Side-chain replacements in a nanobody against thioredoxin 1

The target is thioredoxin 1, a small redox protein that reduces disulfide bonds in other proteins.

Target sequence: MAGTLKHVTDDSFEQDVLKNDKPVLVDFWAAWCGPCRQIAPSLEAIAAEYGDKIEIVKLNIDENPGTAAKYGVMSIPTLNVYQGGEVAKTIVGAKPKAAIVRDLEDFIAD

The binder is a nanobody (VHH) with this starting sequence: EVQLLESGGGEVQPGGSLRLSCAASGFTISDYYMSWYRQAPGKQREWVSVITTSGSTYYAESVKGRFTISRDNAKNTLYLQMSSLRAEDTAVYYCARYDTTDDWVLVGSWGQGTLVTVKP

The site on the target comprises loop residues A31, W32, C33, D62, M74, S75, I76, P77, G93 and A94, and helix residues P35, Q38, P65, G66 and A69. Numbering runs sequentially along each chain and follows no antibody scheme.

All structures and binding changes here are computed, not measured. Each step alters the current lead, the best design so far. At first this is the starting design, which cannot be placed reliably on the target.

1. How does Y98E affect the binder's predicted affinity for the target? Y98 lies in CDR3, and its contacts are unknown. Result: Predicted affinity decreases, and the starting design stays. The variant has no reliable placement either, so contacts cannot explain the cost of trading an aromatic ring for a negative charge.

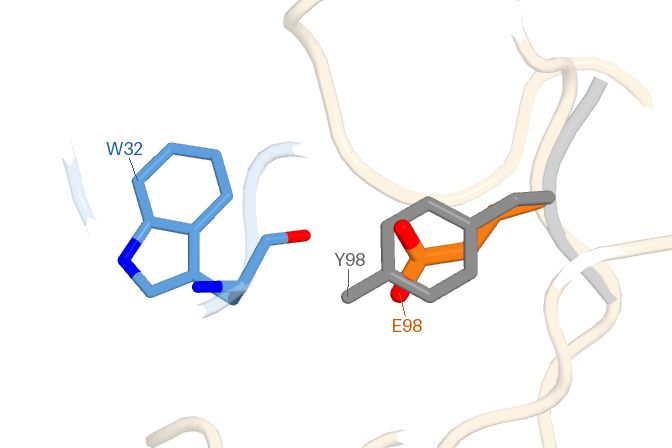
Y98E near target W32, with the old binder laid onto the new pose; in close-ups the old side chain is gray, the new one orange and target residues blue. In every panel, a dashed line is a polar contact in that particular model; the text counts only contacts that most of the models share.

2. Are Y33F in CDR1 and Y98L in CDR3 together expected to increase affinity? Neither tyrosine has an assignable partner. Result: No; little change is expected, and neither replacement is kept. The pair removes a hydroxyl at 33 and a ring at 98, and the binding geometry remains uncertain.

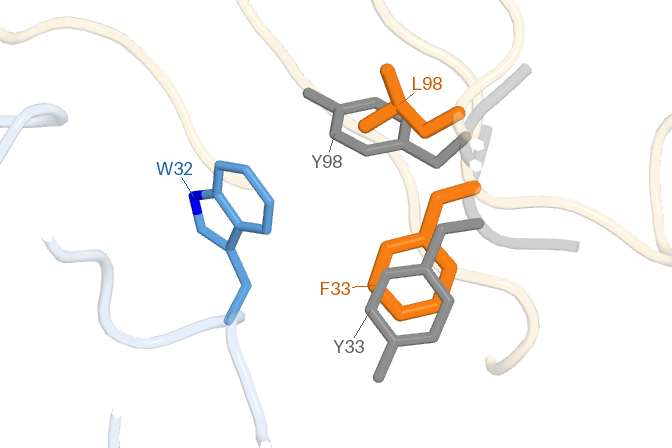
Y33F and Y98L beside target W32.

3. Will D103F and V105D, both in CDR3, let the binder engage the target more strongly in the model? What the old residues touch is unresolved. Result: No, it is predicted to engage less strongly, and both are dropped. The pair shifts a negative charge along the loop and adds a ring, but with no dependable pose, neither change can be singled out.

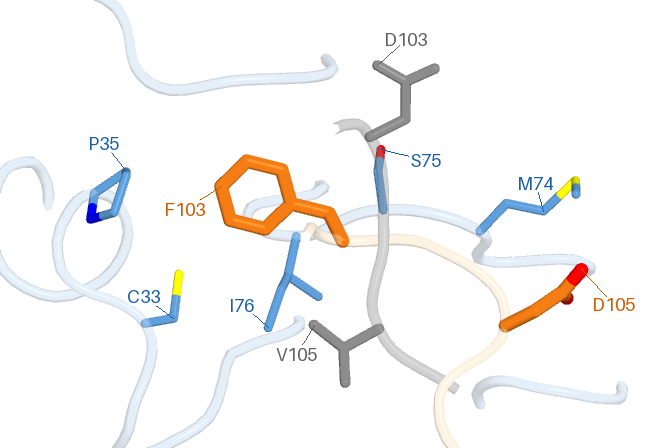
D103F and V105D with target C33, P35, M74, S75 and I76, the old binder laid onto the new pose.

4. Should I expect V105W to leave binding intact, or change it? This CDR3 valine has no established contacts in the current lead. Result: Expect a change for the worse, so valine stays. Tryptophan is also hydrophobic but far larger. Crowding is a possible cause, though the pose is too uncertain to show it.

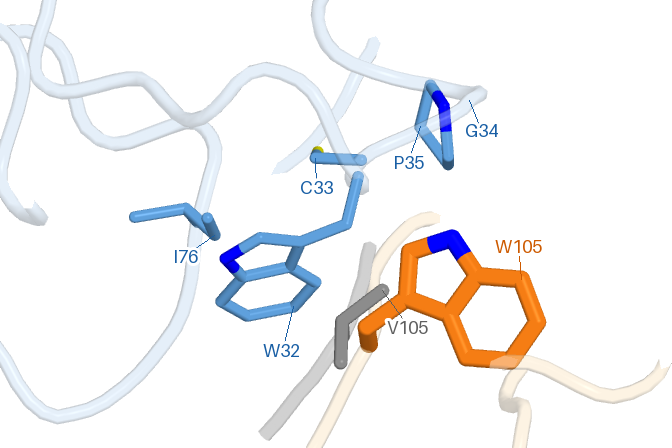
V105W with target W32, C33, G34, P35 and I76.

5. Would Y33V in CDR1 with V50F in CDR2 be a step backward for this binder? The partners of both old residues are undetermined. Result: Yes, predicted binding worsens, and the starting design remains the current lead. One position loses a ring while the other gains one, and there is no trustworthy interface to explain the loss.

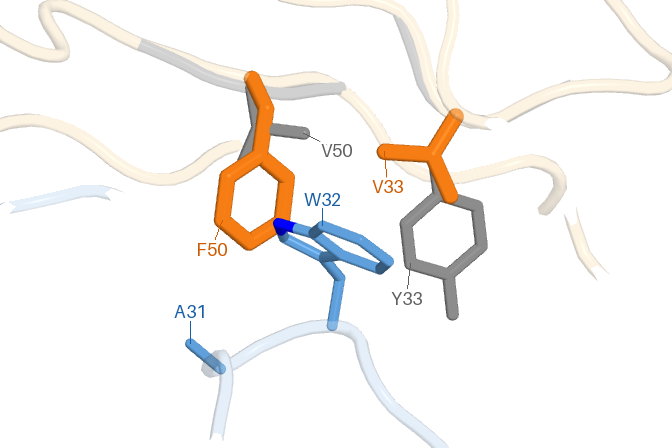
Y33V and V50F near target A31 and W32, with the old binder laid onto the new pose.

6. What is the effect of Y58W in CDR2 and L106S in CDR3 on predicted affinity? Neither old side chain can be placed against the target. Result: Predicted affinity increases greatly, and both replacements enter the current lead. The binder now has a defined pose, with W58 against target A31 and W32, and S106 against target S75. The broader ring may bury more nonpolar surface, and a small polar serine may suit its neighbor better than leucine, but their contributions cannot be separated.

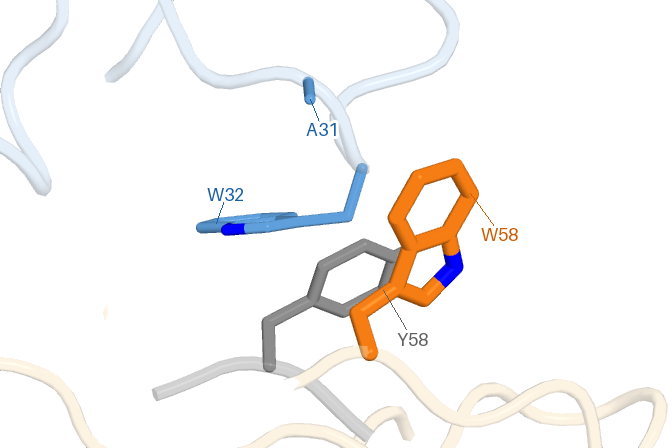
Y58W with target A31 and W32.

7. Is D102F expected to increase affinity? D102, in CDR3, only grazes target P35 and Q38. Result: No; a decrease is expected, and aspartate stays. F102 makes the same marginal contacts, and a new contact between binder E46 and target P65 does not offset the loss. The replacement probably leaves a hydrophobic ring exposed where water favors a charged group.

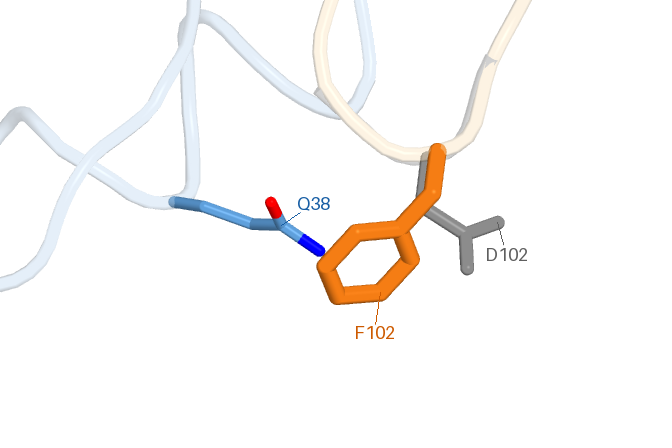
D102F near target Q38.

8. Will V105I and G108S, both in CDR3, strengthen modelled binding? V105 rests on target W32 and P35 and shares a backbone-to-backbone hydrogen bond with target I76, while G108 has no lasting target contact. Result: Yes, stronger binding is predicted, and both are carried forward. I105 keeps those interactions and adds target C33, and S108 still has no steady partner. Extra packing or a less flexible loop could be responsible, and this step cannot distinguish them.

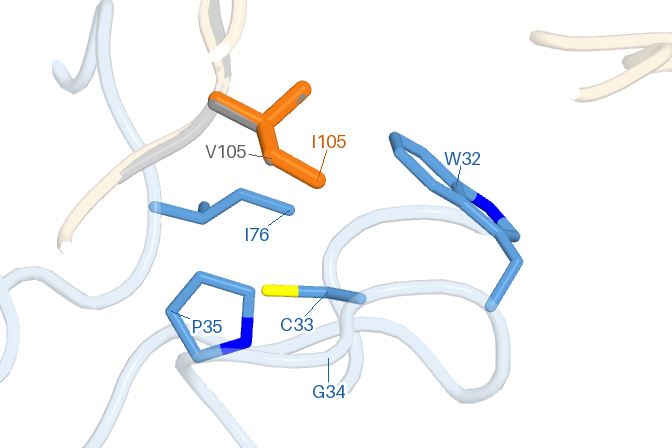
V105I among target W32, C33, G34, P35 and I76.

9. Should I expect Y98I to leave binding intact, or change it? In the current lead, this CDR3 tyrosine lies against target W32. Result: Expect a change for the better, so I98 joins the current lead. Isoleucine touches the same tryptophan, and the contacts alone do not explain the gain. Its compact, branched shape may fit the ring more closely.

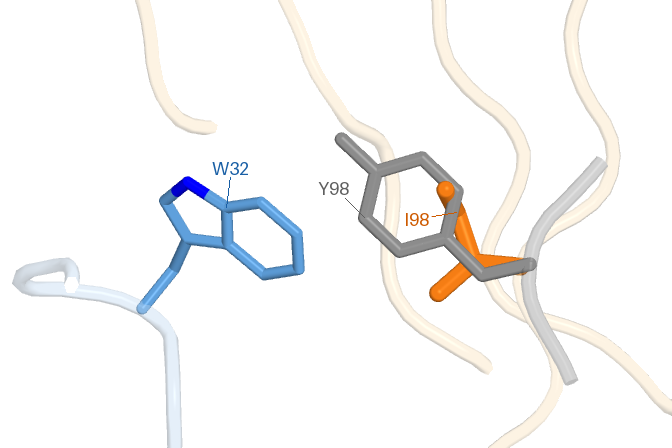
Y98I beside target W32.

10. Would D102V be a step backward? This CDR3 aspartate just brushes target P35 and Q38. Result: Yes, predicted binding worsens sharply, and D102 is retained. Valine brushes the same residues, so the contacts do not account for so large a loss. Since phenylalanine also scores poorly here, aspartate may be supporting the loop's shape or its solvation.

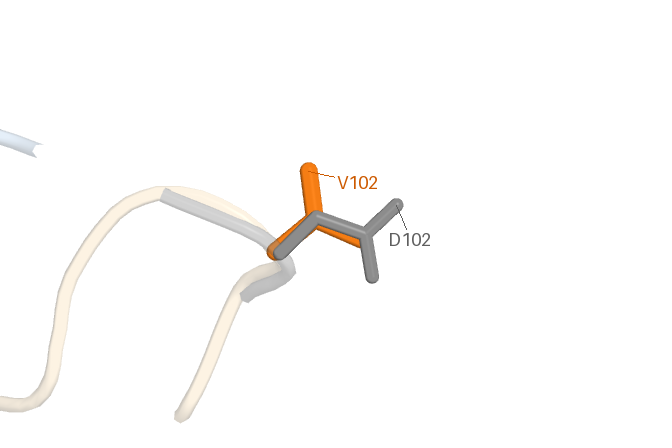
D102V, with no target residue close enough to be drawn.

11. How does I105M affect predicted affinity? In the current lead, this CDR3 isoleucine contacts target W32, C33 and I76, and its backbone hydrogen-bonds to that of I76. Result: Predicted affinity decreases, and the replacement is dropped. M105 keeps the hydrogen bond and the contacts with W32 and C33, but meets target P35 in place of I76. A long, flexible chain probably fits this space less well than a short, branched one.

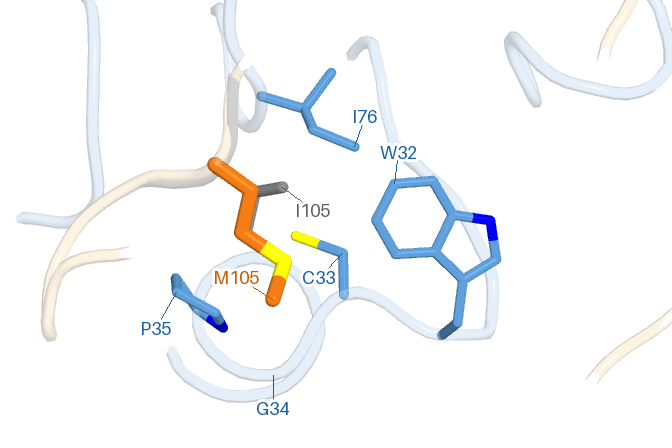
I105M with target W32, C33, G34, P35 and I76.

12. Is I105V expected to increase affinity? It removes one carbon from the same isoleucine, which sits against target W32, C33 and I76. Result: Yes, an increase is expected, and V105 returns to the current lead while S108 stays. Valine keeps these partners and the backbone hydrogen bond, perhaps with less crowding. This hints that G108S supplies the gain in step 8, although position 98 has changed since then.

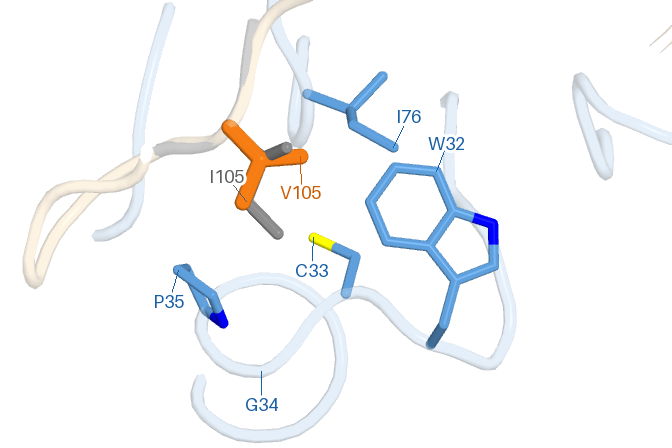
I105V among target W32, C33, G34, P35 and I76.

13. Will Y33T let the binder engage the target more strongly in the model? Y33, in CDR1, leans on target W32. Result: No, it is predicted to engage far less strongly, and tyrosine stays. T33 makes no persistent target contact, and binder Q44 also loses touch with target P65. Threonine is probably too short to reach the tryptophan, and losing that support may shift the whole binder.

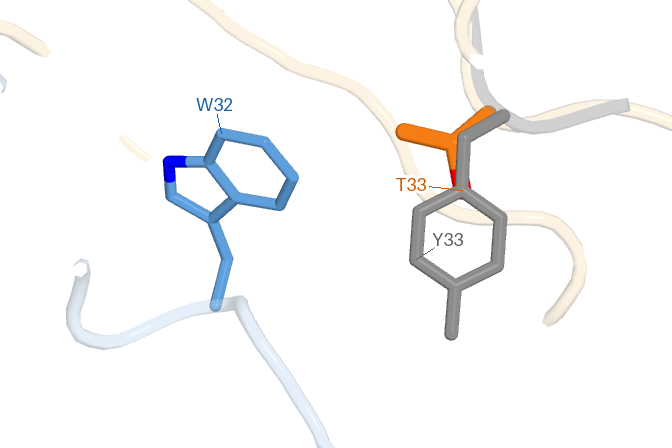
Y33T near target W32.

14. Should I expect I98L to leave binding intact, or change it? I98, in CDR3, presses against target W32. Result: Expect a large change for the worse, so isoleucine is kept. Leucine still touches W32, but binder V105 loses its packing against target C33 and I76. The two side chains are isomers, which suggests that the position of the branch affects how the rest of CDR3 sits.

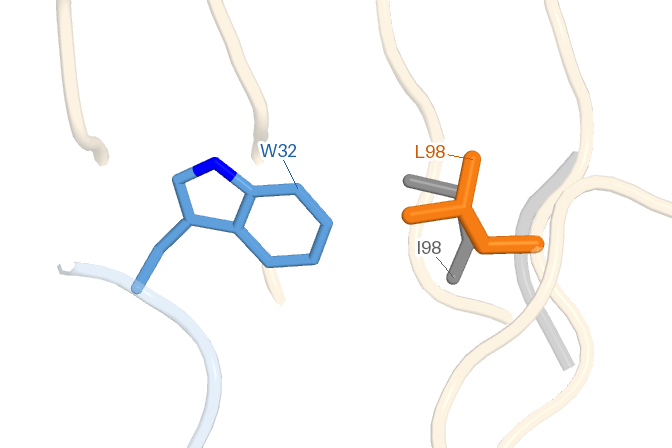
I98L beside target W32.

15. Would S106M be a step backward? This CDR3 serine hydrogen-bonds to the backbone of target M74 and touches target S75. Result: No, the prediction is more like standing still, and the current lead keeps serine. M106 gives up the hydrogen bond but lies against both M74 and S75. The added packing may roughly repay the lost polar interaction.

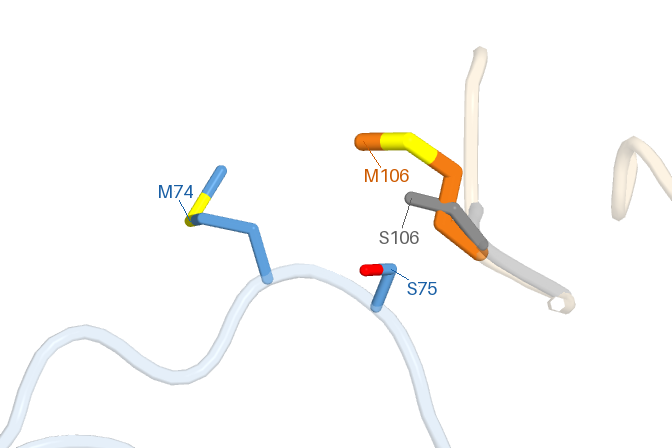
S106M with target M74 and S75.

16. What do W58Y in CDR2 and V105M in CDR3 together do to predicted affinity? W58 covers target A31 and W32, while V105 contacts target W32, C33 and I76 and makes the backbone hydrogen bond. Result: Predicted affinity decreases greatly, and neither is kept. Y58 retains W32 but loses A31, M105 keeps the hydrogen bond but trades packing against I76 for target P35, and binder Q44 parts from target P65. Steps 11 and 12 already rank methionine below valine, so the share due to the smaller ring at 58 is uncertain.

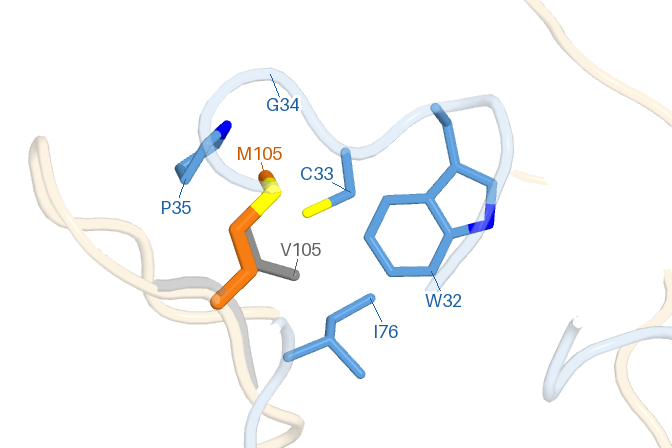
V105M with target W32, C33, G34, P35 and I76.

17. Are D102I and S106V, both in CDR3, expected to increase affinity? D102 lightly touches target P35 and Q38, while S106 meets target S75 and hydrogen-bonds to the backbone of target M74. Result: No; a decrease is expected, and the current lead stands. I102 remains at the fringe, and V106 keeps S75 but loses the hydrogen bond without gaining packing. Either could contribute, though the earlier losses at 102 suggest that removing aspartate may be enough.

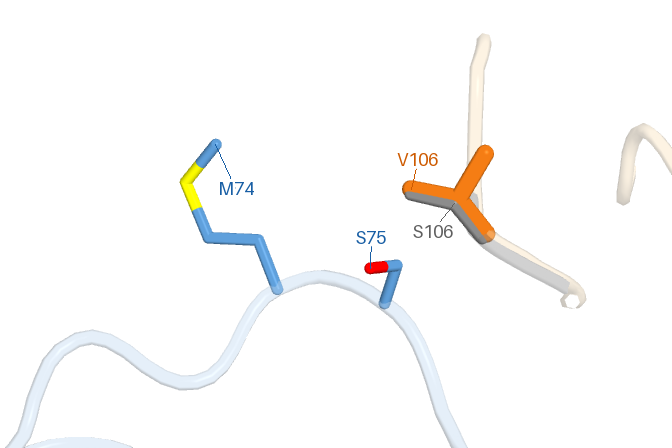
S106V beside target M74 and S75.

The best design overall comes from step 12. It carries Y58W, Y98I, L106S and G108S, has a confidently modelled interface, and is predicted to bind far better than the start.

Its sequence: EVQLLESGGGEVQPGGSLRLSCAASGFTISDYYMSWYRQAPGKQREWVSVITTSGSTWYAESVKGRFTISRDNAKNTLYLQMSSLRAEDTAVYYCARIDTTDDWVSVSSWGQGTLVTVKP

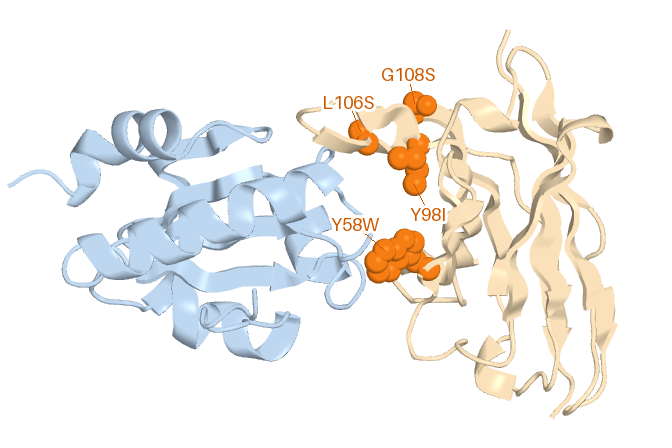
The whole final complex, with the target pale blue, the binder pale orange and the side chains that differ from the start as orange spheres.

The predictions favor a binder that surrounds target W32 with aromatic and aliphatic side chains, here binder Y33, W47, V50, W58, I98 and V105. They support an aromatic ring at 33, isoleucine at 98 and a small, branched valine at 105. Tryptophan at 58 also reaches target A31, although it is only ever changed alongside another residue.

CDR3 adds backbone hydrogen bonds from binder V105 to target I76 and from binder D103 to target A94, while binder W104 rests on target S75. At 106, serine's hydrogen bond to target M74 and methionine's packing serve about equally well. In the framework, Q44 meets target P65 and G66, and W47 meets target D62. Binder D102, and possibly S108, are favored despite having little direct contact.

The predictions argue against hydrophobic residues at 102, side chains larger than valine at 105, a short residue such as threonine at 33, and glutamate or leucine at 98. Around target W32, they favor a close match in shape as well as nonpolar chemistry.